# A nanobody interface with a Povalibacter surface antigen

The target is a surface antigen from Povalibacter, possibly a single domain of it.

Target sequence: MNTRVLLSALAMSTVLLSSGASAAGLGFLKNSPLYYFTQADMKLMNEAARAVLDAPEPHGQREWKNPKTGYSGKVESLGNFRSADGETCRKLKLWNQAKGIESESVFPVCKTEKGDWQLASGKELTKV

Starting nanobody, numbered sequentially rather than by an antibody scheme: EVQLVESGGGLVQAGGSLRLSCVASGITFGLLNIAWYRQPPGNERDWVATIFIDRTGYADSVKGRFTVSRDNAKNTLYLQMNSLEPEDTATYYCWDYFNGIWGQGTLVTVSS

Predicted starting complex, target first:
């Protein structure tokens, strides 16, 4: 390990030291692409999801890729739903890959009065 | 705007229990990965537990004693802490990896 301690140094993954993307907080996900994602990868995924959620198409999709890491994913809306409270909701399917590992998950989100999307697990949703 | 607010900290005797709450507001779908961290007096923040959708993970020092859970209807993450030890004394924070946001923390003091 080189020390870029001072300067001066070298490549000791400059960053480190446990930023928000610390592996310690994600070790239980070792067999998931998410274990490898930097915060930049997570931002790209988040932006793709927002693009899909804000689009009028009920089944929109958007791919993302980080050219620095080579990691990538796809976000897909699985249709429009409505909660018992009348909120507009969607189910998102996320596919991700890193290091030859893939994962896929699905979760519901509903739009708040202020226009923000929130996780809505546990809400009763009716397909529209 | 995303905000996280912790509560439920306090003074408790060793062997006791507490339940902490982390209430989120303004959170978008990026609540895929939320964690509890703690900062003992004079030390760095240490990871305690993470919940990701329906998966959970725990630091070795708290396994079997602490449990995370989430009430999505209340937009709240909980940390149930049982069999507390003096070494669990710390300010406890929740952390949202997607937005890079910490809460303000809640102090837990475990007396012997």
């Amino acid at each position: 390990m080189n020390t870029r301690v001072l300067l001066s140094a070298l490549a000791m993954s400059t960053v480190l030291l446990s930023s928000g993307a610390s592996a310690a907080g994600l070790g239980f996900l070792k067999n998931s692409p998410l274990y490898y994602f930097t915060q930049a990868d997570m931002k790209l995924m988040n932006e793709a999801a927002r693009a899909v959620l804000d689009a009028p198409e009920p089944h929109g999709q958007r791919e993302w890729k980080n050219p620095k890491t080579g990691y990538s994913g796809k976000v897909e809306s699985l249709g429009n739903f409505r909660s018992a409270d009348g909120e507009t909701c969607r189910k998102l399917k996320l596919w991700n890959q890193a290091k030859g590992i893939e994962s896929e998950s699905v979760f519901p989100v509903c739009k708040t009065e202020k226009g923000d999307w929130q996780l809505a697990s546990g809400k009763e949703l009716t397909k529209v | 705007e995303v905000q996280l607010v912790e509560s439920g900290g306090g003074l408790v005797q060793a062997g006791g229990s507490l339940r902490l709450s982390c209430v989120a507001s303004g959170i978008t779908f990026g609540l895929l990965n939320i964690a509890w961290y703690r900062q003992p007096p004079g030390n760095e923040r240490d990871w305690v537990a993470t919940i990701f959708i329906d998966r959970t993970g725990y630091a070795d020092s708290v396994k079997g004693r602490f449990t995370v859970s989430r009430d999505n209807a209340k937009n709240t993450l909980y940390l149930q802490m049982n069999s507390l030890e003096p070494e669990d004394t710390a300010t406890y924070y929740c952390w949202d990896y997607f937005n890079g946001i910490w809460g303000q923390g809640t102090l837990v003091t475990v007396s012997s």

All structures and binding outcomes here are computational predictions, and none has been measured.

## The CDR loops and the target's hydrophobic face

The first variant carries I53L and R55Q in CDR2, where I53 grazes the target's S105 and F107, and R55 lies against target F28. Predicted affinity rises, and this becomes the working design. The new leucine rests on target F107 and the glutamine on target L29, while binder D54, N75 and Y97 gain hydrogen bonds. A closer fit of the loop is plausible, though neither substitution can be credited alone.

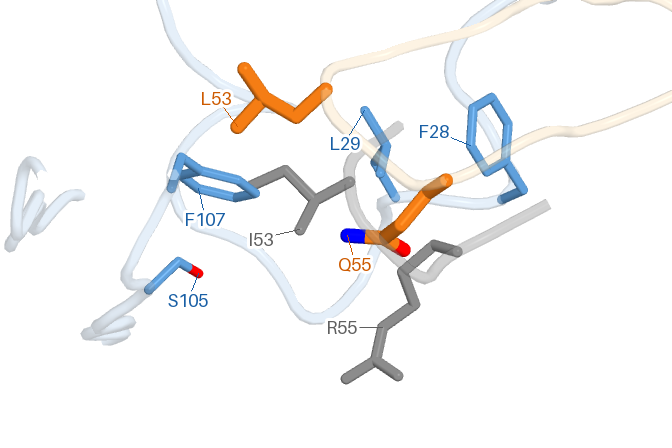
I53L and R55Q near target F28, L29, S105 and F107, with old side chains gray, new ones orange and target residues blue. Here and below, any dashes link polar atoms that lie close in one sampled model; the text follows the consensus of the predictions, so the two can differ.

Next come F29L and D54E. In CDR1, F29 contacts the target helix from N46 to L53 and pairs its backbone with target W117, while D54 touches target F107 and hydrogen-bonds to S121. Predicted affinity is about unchanged, so the working design stays. Both hydrogen-bonding interactions survive, but the leucine's packing narrows to target L53. The two effects could be small or could cancel.

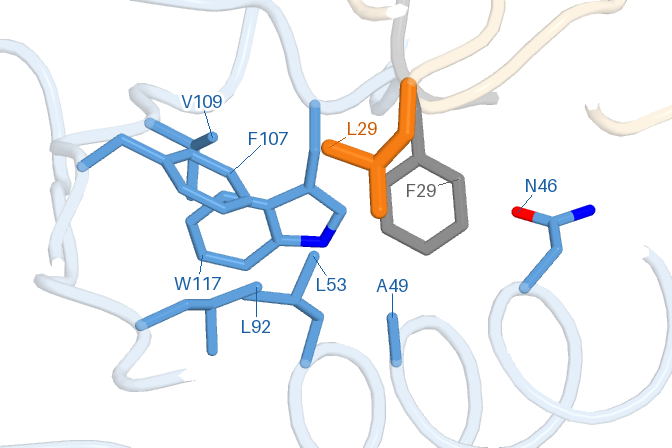
F29L among target N46, A49, L53, L92, F107, V109 and W117.

G57K alters a CDR2 glycine that brushes target F28, and F98Q a CDR3 ring lying on target M42, M45 and N46. The variant ranks far lower and is set aside. No reliable binding arrangement emerges, so contacts cannot explain the result. Crowding by lysine and loss of a hydrophobic ring are both possible causes.

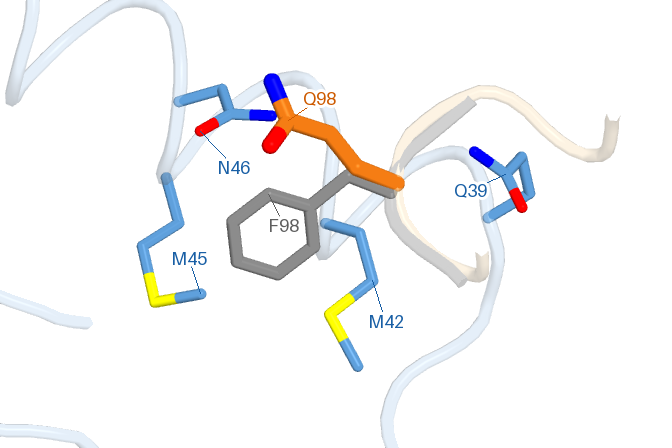
F98Q near target Q39, M42, M45 and N46, with the variant laid onto the earlier design's pose.

N33I is then combined with F52Y. N33 has no persistent partner, whereas F52 sits among target L26, L29, L34 and M42. The result is a far better predicted binder and the new working design. The nanobody settles differently: I33 meets target L34, and Y52 stays on target L29 and L34 while hydrogen-bonding to S105. Both changes suit an oily patch with a polar rim, although their shares are unknown.

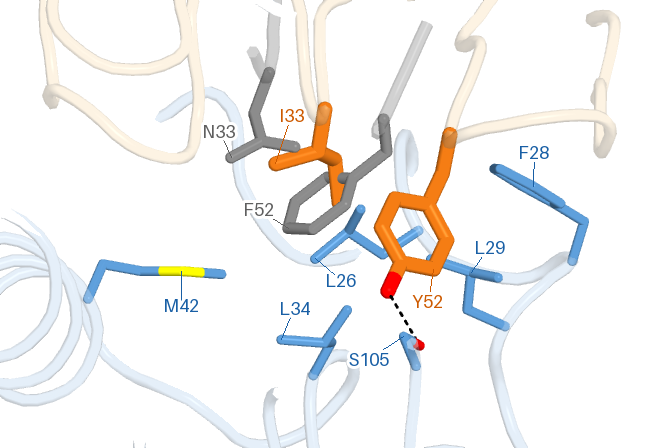
N33I and F52Y with target L26, F28, L29, L34, M42 and S105.

T50S and Y52G both shrink CDR2 side chains. T50 hydrogen-bonds to the backbone of target G25 and touches F28, and Y52 spans target L29, L34 and S105. Predicted affinity falls steeply, and the pair is dropped. The binder moves, with serine preserving the threonine's contacts but glycine only skimming target F28. The missing ring is the likelier cause.

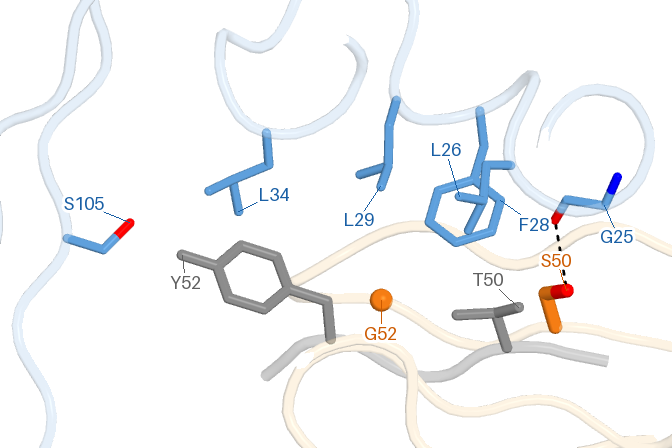
T50S and Y52G with target G25, L26, F28, L29, L34 and S105.

## The central helix and the W117 strand

L32Y replaces a leucine resting on target F107, and N99Y an asparagine hydrogen-bonded to target N46. The variant ranks about level and is not adopted. Y32 finds no lasting partner and Y99 only grazes target Q39, but binder L31 gains contacts with target M45 and N46. These may offset the losses.

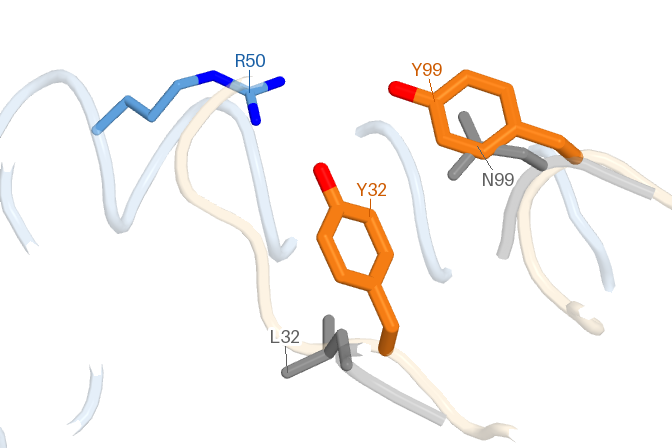
L32Y and N99Y with target R50, the old binder laid onto the new pose.

F29L now returns alone. Here the phenylalanine contacts target A49, L53, L92, F107 and V109, with its backbone bonded to W117. Predicted affinity is higher, and the substitution joins the working design. Leucine keeps target F107, V109 and the backbone pairing, and binder T28 gains a hydrogen bond to the W117 backbone. The smaller side chain may seat CDR1 better against this strand. Its earlier neutral showing came with D54E and before the changes at 33 and 52, so context appears to matter.

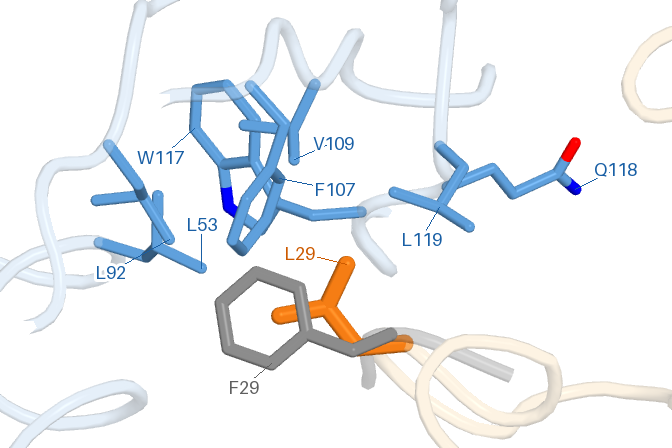
F29L with target L53, L92, F107, V109, W117, Q118 and L119.

F98A removes the ring that covers target M45 and N46, at a residue whose backbone also bonds to N46. This is a poorer predicted binder and is discarded. Alanine still touches target N46 but loses M45 and the hydrogen bond, and CDR1 contacts loosen too. The isolated substitution suggests that this helix surface needs a sizeable hydrophobic partner.

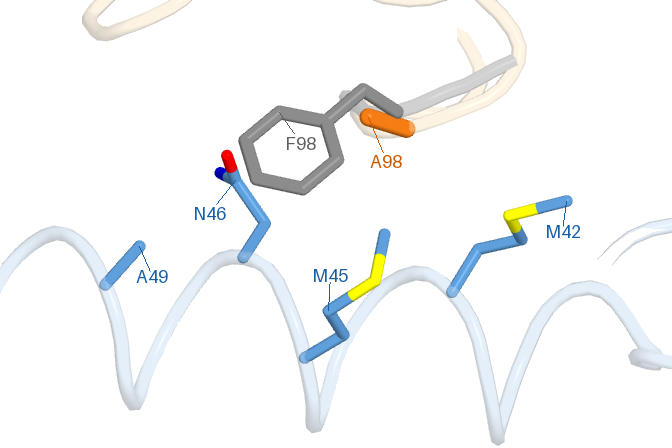
F98A beside target M42, M45, N46 and A49.

L32F and N99D revisit the leucine on target F107 and the asparagine bonded to target N46. The calculation disfavors the pair, leaving the working design unchanged. F32 reaches target L94 as well as F107, and D99 keeps the hydrogen bond, but binder T28 and L29 lose their bonds to W117. The ring may displace CDR1, though a cost from the new charge cannot be excluded.

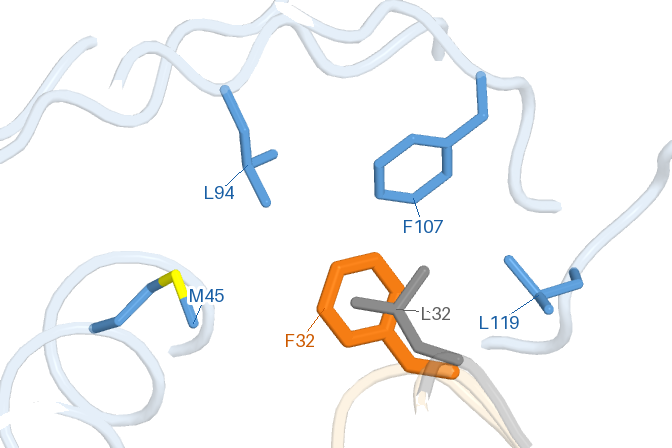
L32F with target M45, L94, F107 and L119.

## CDR1 and its neighbors across the interface

I33P changes the residue lying on target L34 and M42, while Y52F removes the hydroxyl bonded to target S105. Predicted affinity is much lower, and neither is kept. Proline contacts target L26 and M42, and F52 retains its leucine neighbors without the hydrogen bond. The nanobody is repositioned, and binder L29 loses target F107, V109 and W117. Proline's constrained backbone may disturb CDR1, compounding the loss of the hydroxyl.

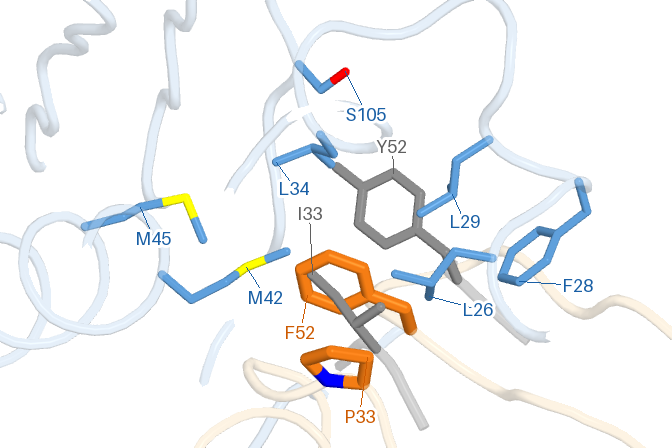
I33P and Y52F with target L26, F28, L29, L34, M42, M45 and S105.

The next variant pairs L29P with L31V. Binder L29 engages target F107, V109 and the W117 backbone, while L31 has only slight contact with target L119. It ranks far lower and is rejected. Proline merely brushes target N46 and F107, and valine has no regular contact. Proline lacks an amide hydrogen and restricts the chain, which probably explains the lost pairing with W117.

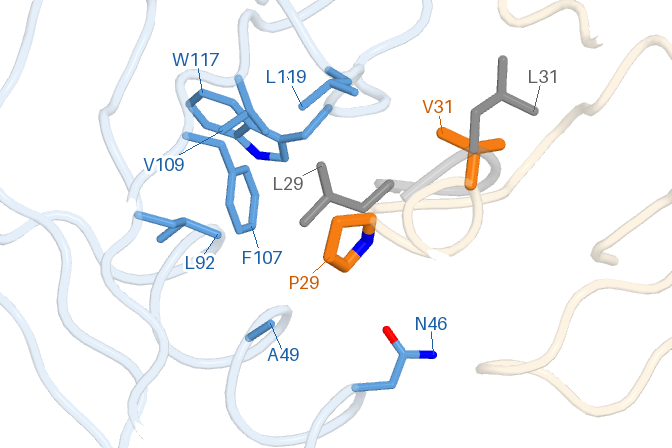
L29P and L31V with target N46, A49, L92, F107, V109, W117 and L119.

G26E adds charge at a glycine that skims target D116, and I33W enlarges the side chain on target L34 and M42. Predicted affinity drops sharply, so the working design stands. E26 forms a salt bridge with target K114, and tryptophan additionally reaches target L26 and L29. However, binder T50 loses its bond to G25, and Y52 loses target L29. The bulky ring may gain its contacts at its neighbors' expense.

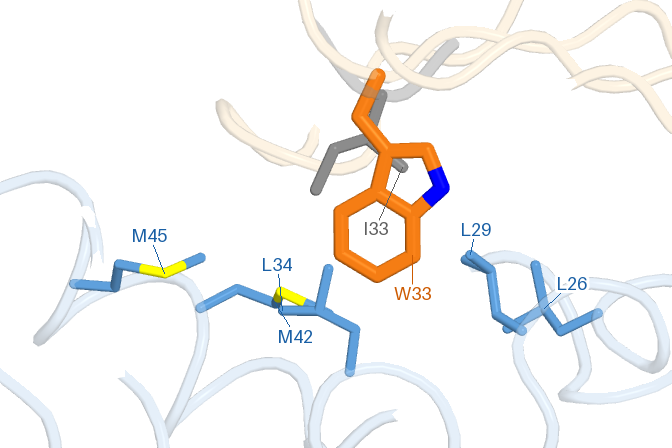
I33W among target L26, L29, L34, M42 and M45.

L31G removes a side chain close to target L119, and L53Y replaces the binder leucine on target F107 and L119. The pair is strongly disfavored by the calculation and is not retained. Glycine makes no lasting contact, while tyrosine keeps both partners and adds target S121. Binder T28, L29 and I33 all lose contacts, so a more flexible CDR1 or crowding by tyrosine could be responsible.

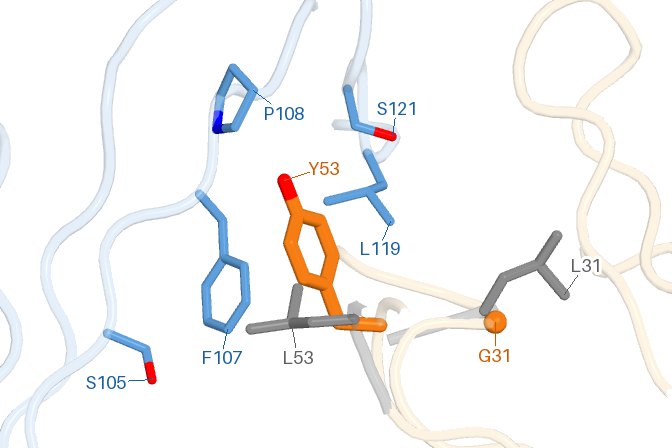
L31G and L53Y with target S105, F107, P108, L119 and S121.

T28I and Q55K alter the threonine bonded to the target W117 backbone and the glutamine on target F28 and L29. Predicted affinity holds roughly steady, and the working design is unchanged. Isoleucine trades the hydrogen bond for contact with target R50 and L53, while lysine keeps only F28. These positions seem to allow some exchange of one interaction for another.

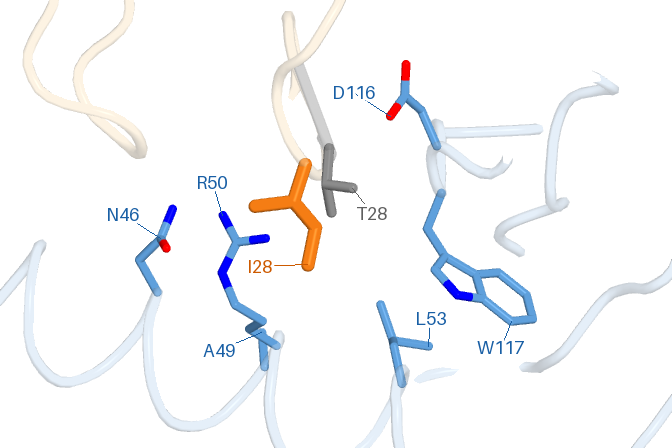
T28I with target N46, A49, R50, L53, D116 and W117.

## The leucine patch and the methionine helix

Y52F is tried with F98G, affecting the hydrogen bond to target S105 and the ring on target M45 and N46. The variant ranks lower and is left behind. F52 stays on target L29 and L34 without the bond, and glycine only glances along the helix. Since F98A alone also lowers predicted affinity, the missing ring may be explanation enough, and the hydroxyl's own value remains uncertain.

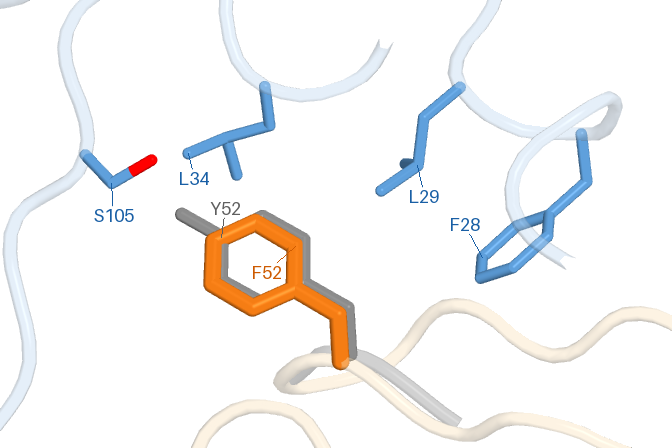
Y52F with target F28, L29, L34 and S105.

I33Y and N99K replace the isoleucine on target L34 and M42 and the asparagine bonded to target N46. This is a much poorer predicted binder and is not carried forward. Tyrosine leaves target L34 for M42, M45 and a hydrogen bond to N46, while lysine just reaches Q39. Binder T28 and L29 lose their bonds to W117. As with tryptophan, a large ring at 33 may unseat CDR1, though the lysine could contribute.

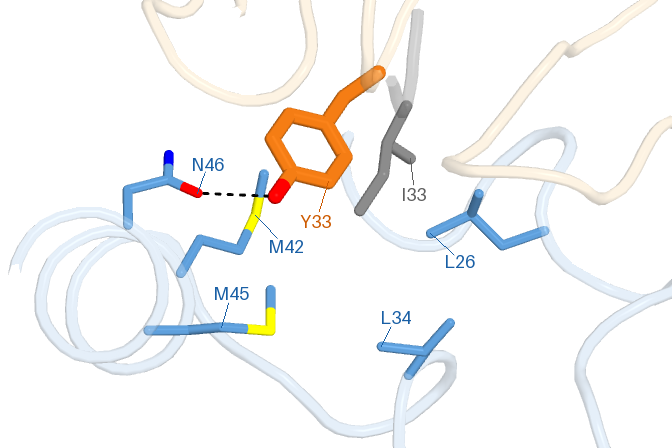
I33Y with target L26, L34, M42, M45 and N46.

## The assembled interface

The best design overall carries F29L, N33I, F52Y, I53L and R55Q. It ranks far higher than the starting nanobody, and its interface is predicted with confidence.

Final sequence: EVQLVESGGGLVQAGGSLRLSCVASGITLGLLIIAWYRQPPGNERDWVATIYLDQTGYADSVKGRFTVSRDNAKNTLYLQMNSLEPEDTATYYCWDYFNGIWGQGTLVTVSS

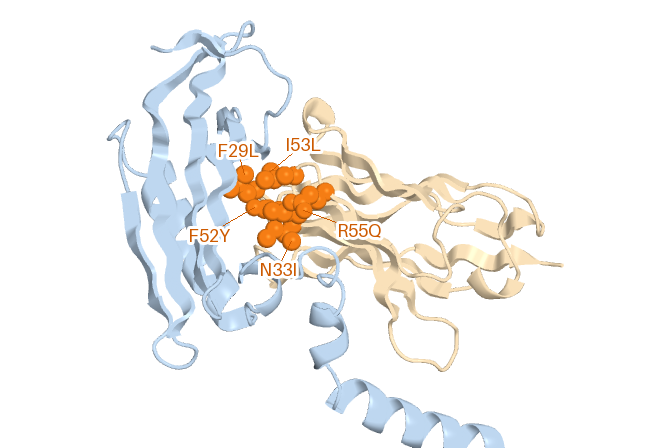
The whole final complex, with the target pale blue, the binder pale orange and side chains that differ from the start as orange spheres.

Against the target's strands, the predictions favor moderately sized aliphatic side chains: leucine at binder 29 on F107 and V109, with its backbone free to pair with W117, and leucines at 32 and 53 beside F107. Around target L29, L34 and M42, they favor isoleucine at binder 33 and an aromatic ring at 52, where tyrosine can also reach S105. The helix at target M45 and N46 is best served by phenylalanine at binder 98. Binder T50 and N99 supply hydrogen bonds to target G25 and N46, although neither is tested alone, and positions 28 and 55 appear more tolerant.

The predictions argue against stripping the ring from 98 and, on the evidence of paired substitutions, against glycine at 52, proline at 29 or 33, large aromatics at 33, and glycine at 31 combined with tyrosine at 53. Extra contacts from a larger side chain repeatedly fail to raise predicted affinity when neighboring residues lose their hold on the target.